# Shaping a minibinder for a cyanobacterial MpsC domain protein

A proline sits among leucines and a valine on the surface of the target, forming a nonpolar patch bordered by charged side chains. The target is the Na+-translocating membrane potential-generating system MpsC domain-containing protein from Cyanophyceae, or possibly one domain of it. A 76-residue minibinder faces the patch with its first and third helices.

Target sequence: MDSSFPTRGQLERTLSQRIQALYRAQLEHRPSQVFCQMFDEKIAIILEDVVTQPEQLLVESGKEELGEKVREELDQALQPQLKDLIEEIVGVEVLDILSNTKIETGRTATVAILASPPSVRNS

Starting binder: EFLRRLRFILADFAMAGGAPGMTQADVERHFQEAMRKLDRIRAAGNPRQRRAVERFKQLVRDEHEKLMREAAARAQ

Predicted starting complex, target first:
Amino acid sequence: MDSSFPTRGQLERTLSQRIQALYRAQLEHRPSQVFCQMFDEKIAIILEDVVTQPEQLLVESGKEELGEKVREELDQALQPQLKDLIEEIVGVEVLDILSNTKIETGRTATVAILASPPSVRNS
Amino acid sequence: EFLRRLRFILADFAMAGGAPGMTQADVERHFQEAMRKLDRIRAAGNPRQRRAVERFKQLVRDEHEKLMREAAARAQ
């Protein structure tokens, strides 16, 4: 009956692969891992090793505050593309994206809030 | 390319302007060069890209003020 829909796991895998590619293309630096987990109308996204060379140079030079501001601007610039990508993959509107990056650990944590749970096939 | 160039321009300015022995004139020269590079990128950009350039220009201006104070302190 619903065999044309992907499973939740297939969506999560597609999200992880496509988000990693987005970050690689936009930052010219590939996160080592992108983990996505969907639950109800929410998606949790964890990215590892997101800090780029210019940011690392600033931190190593004692300009940590400037490095953090650069990261904030990068994350803000990427949000519209991340929103569009998620909507394309899951087929529902993204209402909100909440994100934070810790430069000292190289992690980004993002939660996307969807208008509704995506259509998925039970496996 | 777009975001990469902004990041490297800012980092290059911060590193060069903060180098030991930089005078206020040296810092000012590096600042003007960074701003010229950002303006070239802005001229070629779409509205979203132009807004990002203006935000990076503000980061460069803030760092410029800091480096000028540091260079002035060394001159004393």

All structures here are computed, and the effect of each substitution is inferred from a prediction of the interface, not measured. Each mutant is compared with the parent, meaning the best design up to that point.

## The charged borders of the site

Problem: What happens with arginine in place of Glu63, on the binder's third helix?

Solution: The mutant is expected to be a far weaker binder. Glu63 forms a salt bridge with target Lys63 and rests against target Leu66, whereas the arginine mutant cannot be placed reliably on the target. Reversing the charge probably turns an attraction into a repulsion.

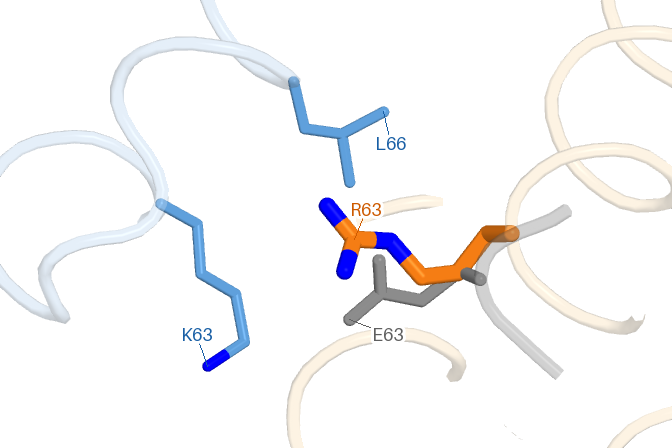
Arginine (orange) in place of binder Glu63 (gray), with target Lys63 and Leu66 in blue. Throughout, dashed lines are the polar contacts of just the one model drawn; only those that persist from model to model count as bonds in the text.

Problem: How does histidine in place of Arg4, on the binder's first helix, fare?

Solution: Predicted affinity is about the same, and the parent stays. The arginine's salt bridge with target Glu28 gives way to simple contact with that residue. Histidine is shorter and mostly uncharged, a difference this parent appears to tolerate.

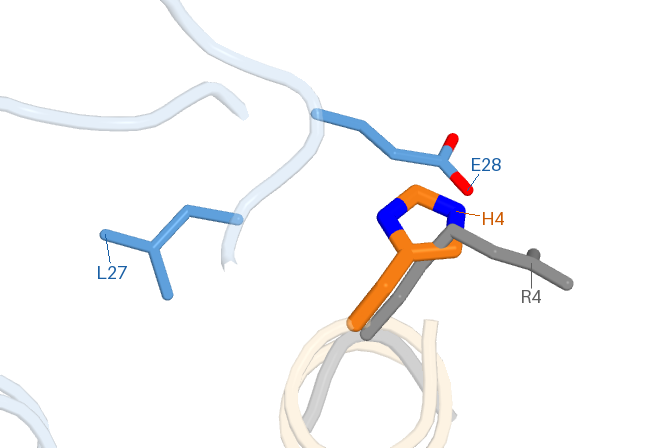
Histidine in place of binder Arg4, beside target Leu27 and Glu28.

Problem: What is the effect of arginine in place of Glu1, in the loop that starts the binder?

Solution: The two designs finish roughly level in the prediction, so Glu1 remains. The glutamate only grazes target Glu28, while arginine lies against it and adds a hydrogen bond involving the backbone. Chain ends are often mobile, which may limit the value of these contacts.

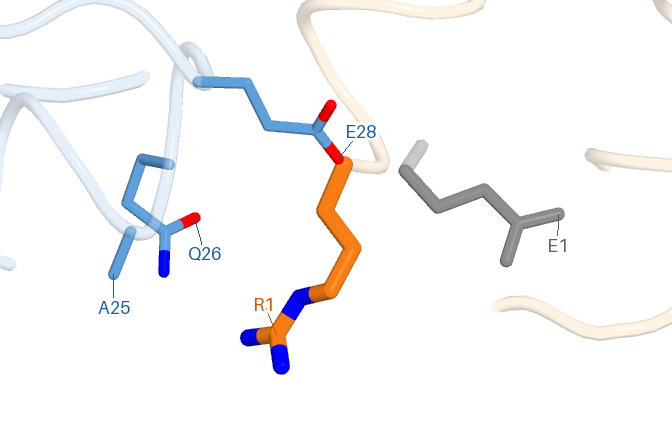
Arginine in place of binder Glu1, near target Ala25, Gln26 and Glu28.

Problem: How does the binder respond to proline in place of Glu63?

Solution: The result is a large predicted loss. Where glutamate meets target Lys63 and Leu66, the proline mutant has no dependable bound arrangement. Proline removes the charge and also lacks the backbone hydrogen that a helix needs, so either effect could be responsible.

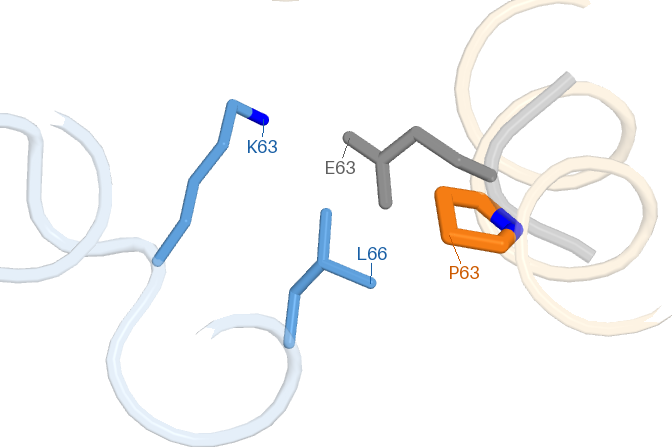
Proline in place of binder Glu63, overlaid on the parent's pose with target Lys63 and Leu66.

Problem: What does lysine in place of the binder's Glu63 do?

Solution: This mutant underperforms badly in silico. The parent's salt bridge with target Lys63 is no longer possible, and the binder's placement is again uncertain. All three replacements remove the negative charge, which suggests that the charge matters. Glu63 stays.

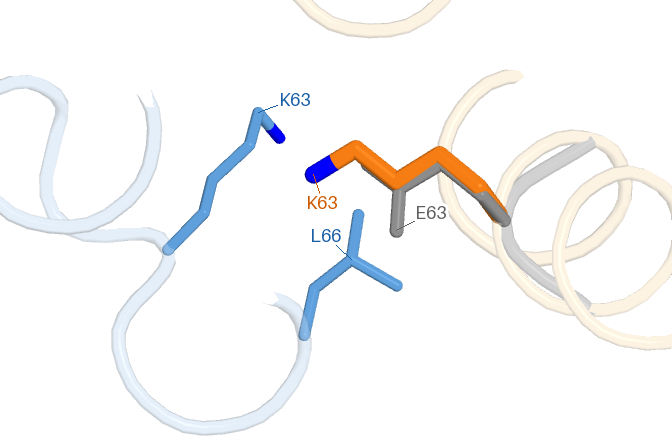
Lysine in place of binder Glu63, superimposed on the parent's pose beside target Lys63 and Leu66.

## The proline patch and the outlying arginines

Problem: What follows from valine in place of Ala11, on the binder's first helix?

Solution: Predicted affinity is much higher, and the mutant becomes the parent. Both residues touch target Pro54 and Leu58, but the larger valine probably fills that nonpolar space more fully. Nearby, binder Arg7 shifts its packing from target Thr52 and Pro54 toward Leu27, and binder Phe8 loses contact with Pro54.

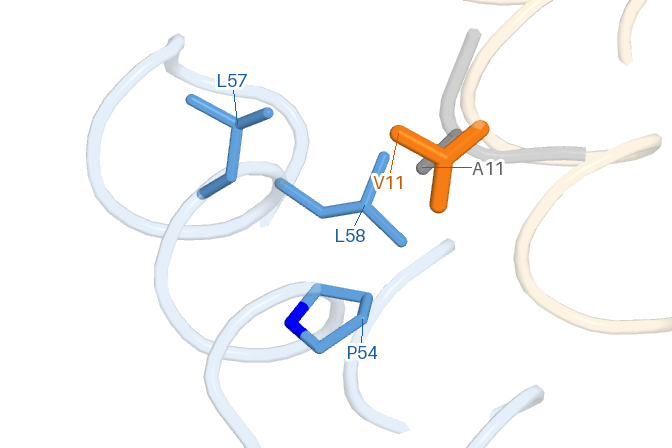
Valine in place of binder Ala11, with target Pro54, Leu57 and Leu58.

Problem: How does glutamine in place of Arg48, on the binder's third helix, compare?

Solution: The prediction hardly moves, and Arg48 is retained. Either side chain leans on target Pro80, a contact that needs no positive charge.

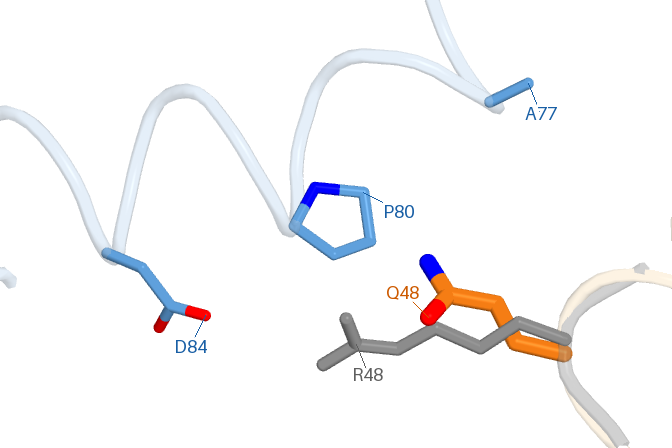
Glutamine in place of binder Arg48, near target Ala77, Pro80 and Asp84.

Problem: With Val11 now in the binder, what does histidine in place of Arg4 do?

Solution: This time the mutant comes out behind in the prediction. Histidine still touches target Glu28 but gives up the salt bridge. Elsewhere, binder Glu1 gains a backbone hydrogen bond with target Ala25, and binder Arg7 settles back against target Thr52 and Pro54. The lost charge pair seems to count for more in this parent, a reminder that a substitution's effect can depend on its surroundings.

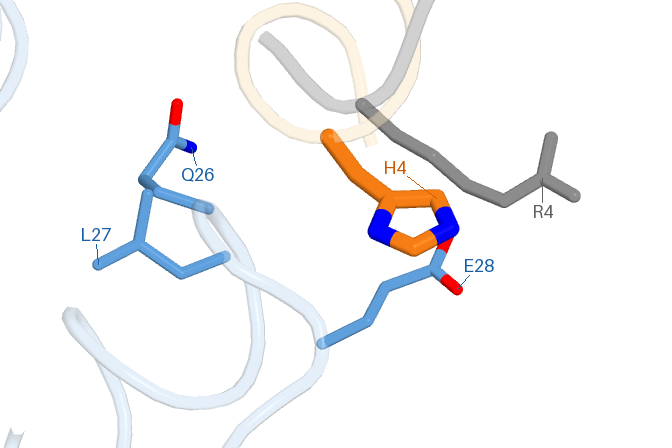
Histidine in place of binder Arg4, with target Gln26, Leu27 and Glu28.

Problem: What happens when the binder carries both tyrosine in place of Arg4 and methionine in place of Arg48?

Solution: Predicted affinity is lower, and neither substitution is kept. Tyrosine lies against target Glu28 without a salt bridge, while methionine preserves the contact with target Pro80. Binder Arg7 and Leu59 pick up contacts with target Pro54 and Glu73, respectively. The missing salt bridge is a plausible cause, but the two substitutions cannot be judged separately.

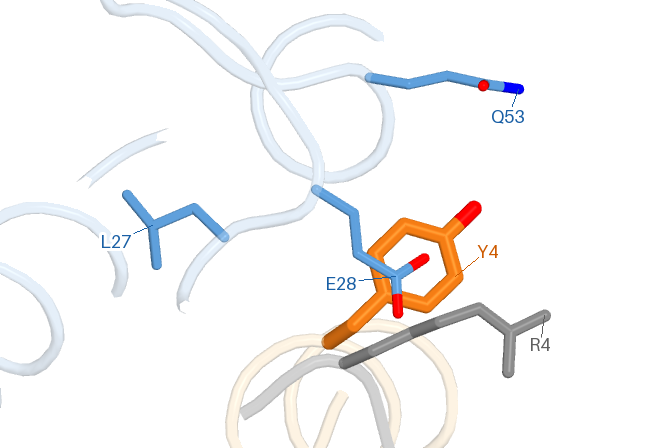
Tyrosine in place of binder Arg4, beside target Leu27, Glu28 and Gln53.

## The middle of the interface

Problem: What is the effect of leucine in place of Arg7, on the binder's first helix?

Solution: It brings a large predicted gain, and Leu7 joins Val11 in the parent. Arginine hydrogen-bonds to target Thr52 and the backbone of Leu27, and touches Leu27 and Leu74. Leucine instead nestles against target Thr52 and Pro54. Binder Leu3 leaves target Leu74, but new backbone hydrogen bonds link binder Glu1 to target Ala25 and Gln26, and Leu3 to Gln26. This largely nonpolar spot probably suits leucine because burying a charge costs more than its hydrogen bonds repay.

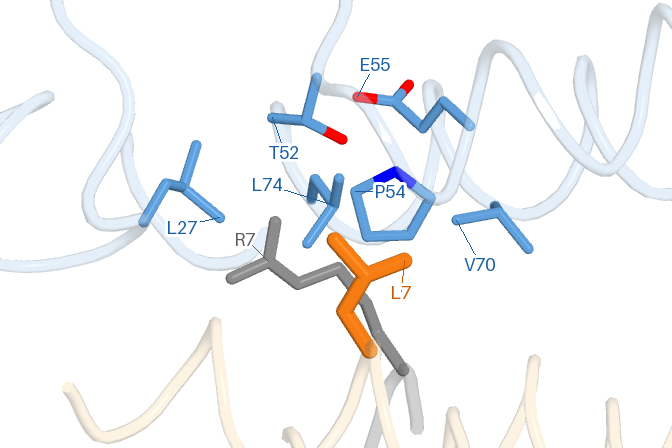
Leucine in place of binder Arg7, among target Leu27, Thr52, Pro54, Glu55, Val70 and Leu74.

Problem: How does tyrosine in place of Leu59, on the binder's third helix, fare?

Solution: The mutant falls far behind in the prediction. Leucine sits against target Lys69, Val70 and Glu73. Tyrosine adds a hydrogen bond to Glu73 but loses Val70, and the backbone bonds from binder Glu1 and Leu3 to the target disappear. The bulky ring may fit poorly enough to shift the whole binder.

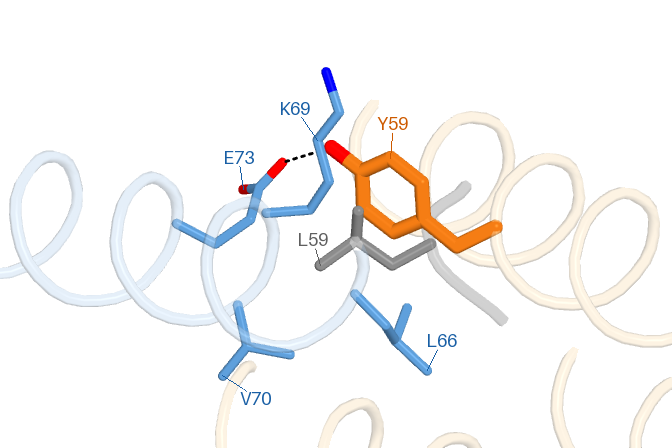
Tyrosine in place of binder Leu59, with target Leu66, Lys69, Val70 and Glu73.

Problem: One helical turn earlier in the binder, what does tryptophan in place of Arg55 do?

Solution: Predicted affinity is much lower. Arginine makes a salt bridge with target Glu73 and a hydrogen bond to Gln76. Tryptophan touches both, as well as target Ala77, but forms neither polar link. Broader contact apparently cannot replace matched chemistry on this polar stretch.

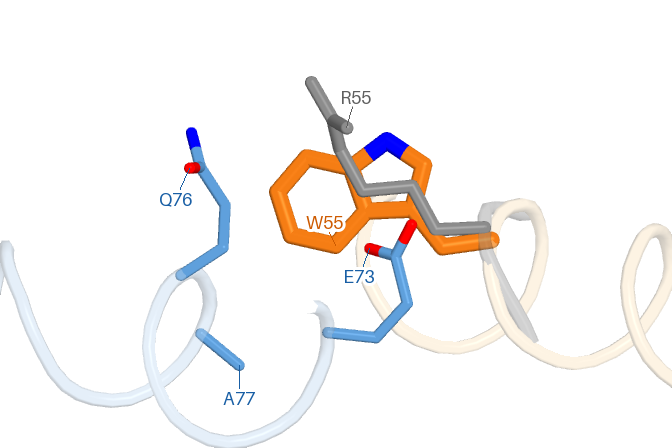
Tryptophan in place of binder Arg55, beside target Glu73, Gln76 and Ala77.

Problem: What happens at the next binder position, with isoleucine in place of Phe56?

Solution: A far weaker binder is expected. The phenylalanine ring reaches target Glu73 and Leu74, whereas the shorter isoleucine makes no consistent contact. Binder Leu3 and Leu7 move onto Leu74, but binder Leu3 and Arg4 lose their backbone bonds with target Gln26. The ring's reach probably helps seat the third helix.

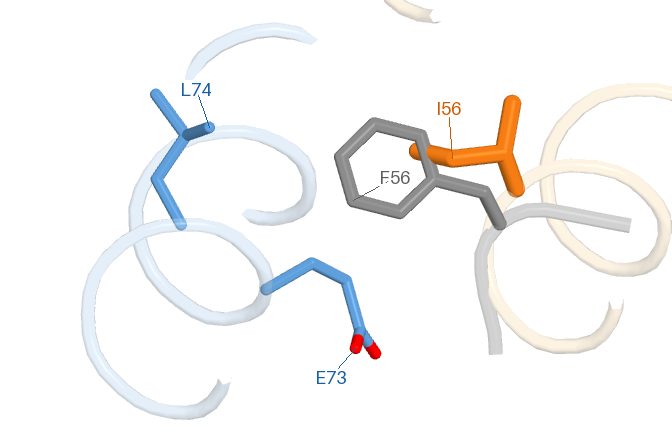
Isoleucine in place of binder Phe56, with target Glu73 and Leu74.

Problem: How does the binder respond to lysine in place of Leu7?

Solution: It underperforms in silico by a wide margin, and Leu7 stays. Lysine keeps the contact with target Pro54 and exchanges packing against Thr52 for a hydrogen bond. Binder Leu3 loses its backbone bond with target Gln26, and binder Arg4 parts from target Leu27. Since arginine also trails leucine here, the position seems to favor a nonpolar side chain over a positive one.

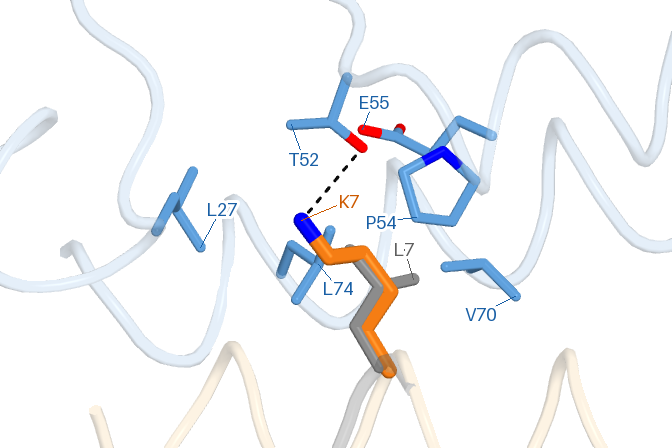
Lysine in place of binder Leu7, among target Leu27, Thr52, Pro54, Glu55, Val70 and Leu74.

## The rim and its neighbors

Problem: How does lysine in place of the binder's Arg4 compare?

Solution: Predicted affinity is essentially unchanged, so the parent stands. Lysine reproduces the arginine's backbone hydrogen bond with target Gln26, its contacts with Leu27 and Glu28, and its salt bridge with Glu28. Either long, positive side chain appears to serve.

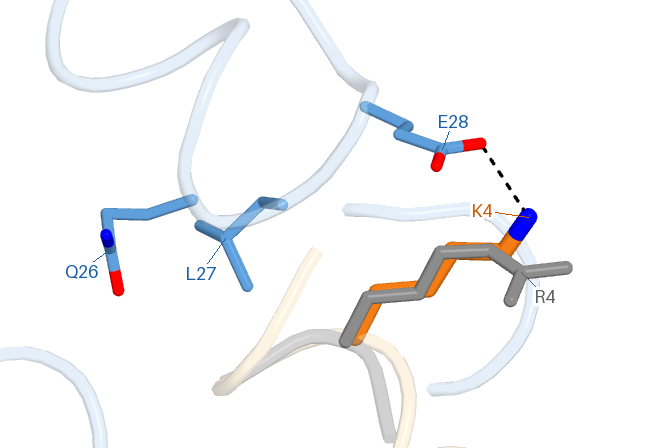
Lysine in place of binder Arg4, beside target Gln26, Leu27 and Glu28.

Problem: What follows from isoleucine in place of the binder's Arg48?

Solution: The substitution is a predicted loss. In this parent, arginine touches target Pro80 and also forms a salt bridge with Asp84, while isoleucine holds on to neither. Binder Leu3 also loses its backbone bond with target Gln26. Glutamine, tolerated in an earlier parent without that salt bridge, still reaches Pro80, so the cost here may reflect reach, charge or both.

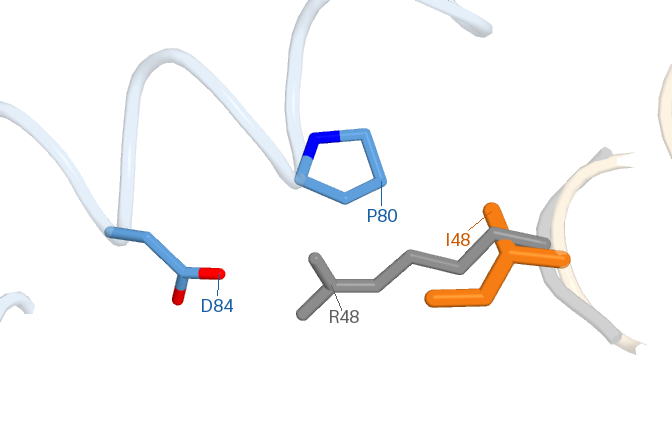
Isoleucine in place of binder Arg48, with target Pro80 and Asp84.

Problem: What does aspartate in place of Ala14, on the binder's first helix, do?

Solution: The mutant is expected to be a weaker binder, and Ala14 remains. Alanine simply touches target Lys63, whereas aspartate forms a salt bridge with it and meets target Leu66. Binder Met15 shifts from target Ser61 to Leu58. These contacts do not readily explain the loss, though placing a charge beside leucines may carry a cost.

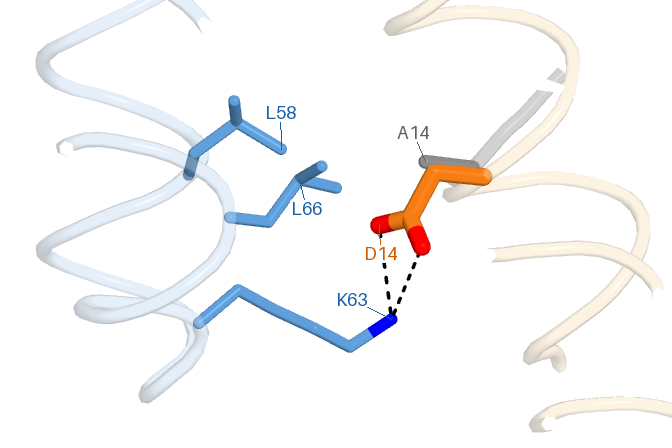
Aspartate in place of binder Ala14, near target Leu58, Lys63 and Leu66.

Problem: What happens with glycine in place of Glu1 at the binder's tip, together with valine in place of Leu10 on its first helix?

Solution: The mutant outperforms the parent in silico, and both substitutions are kept. Glu1's backbone bonds with target Ala25 and Gln26 give way to a hydrogen bond from the glycine backbone to target Glu28. Valine retains the leucine's contact with target Leu66 but no longer reaches Val70. The contacts offer no clear reason for the gain, and neither substitution can be credited alone.

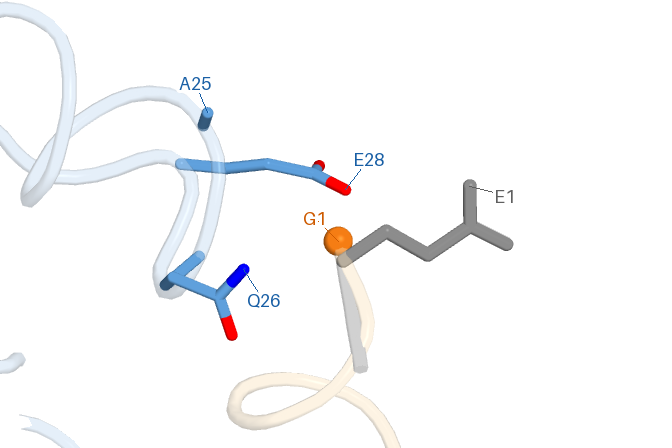
Glycine in place of binder Glu1, with target Ala25, Gln26 and Glu28.

## The interface as a whole

The best design overall carries Gly1, Leu7, Val10 and Val11. It comes out far ahead of the starting binder in the prediction, and its interface is modelled with confidence.

Final binder: GFLRRLLFIVVDFAMAGGAPGMTQADVERHFQEAMRKLDRIRAAGNPRQRRAVERFKQLVRDEHEKLMREAAARAQ

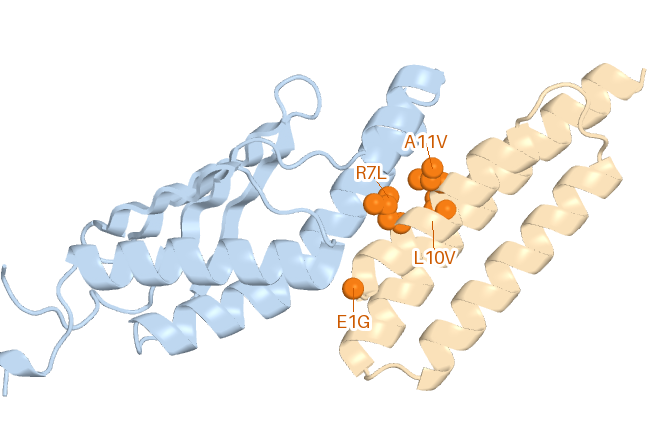
The final complex, with the target in pale blue, the binder in pale orange and the side chains that differ from the start as orange spheres.

The predictions favor a well-fitted nonpolar center. On the binder's first helix, that means leucine at position 7 against target Thr52, Pro54 and Leu74, and valine at position 11 against Pro54 and Leu58. On the third helix, it means Phe56 reaching target Glu73 and Leu74, and Leu59 covering target Val70. Binder Gly1 and Val10 are supported only as a pair.

Around that center, the predictions favor complementary charges: binder Glu63 opposite target Lys63, Arg55 opposite target Glu73, and arginine or lysine at position 4 opposite target Glu28. Binder position 48 appears to suit a long side chain that reaches target Pro80, with arginine also able to pair with Asp84.

The binder changes to avoid are a positive charge at position 7, a positive charge or proline at 63, aspartate at 14, bulky aromatic rings at 55 or 59, and a shorter, branched side chain at 48 or 56. In these predictions, an added hydrogen bond or salt bridge is no guarantee of a gain, and the side chain that makes it must also suit its surroundings in size and polarity.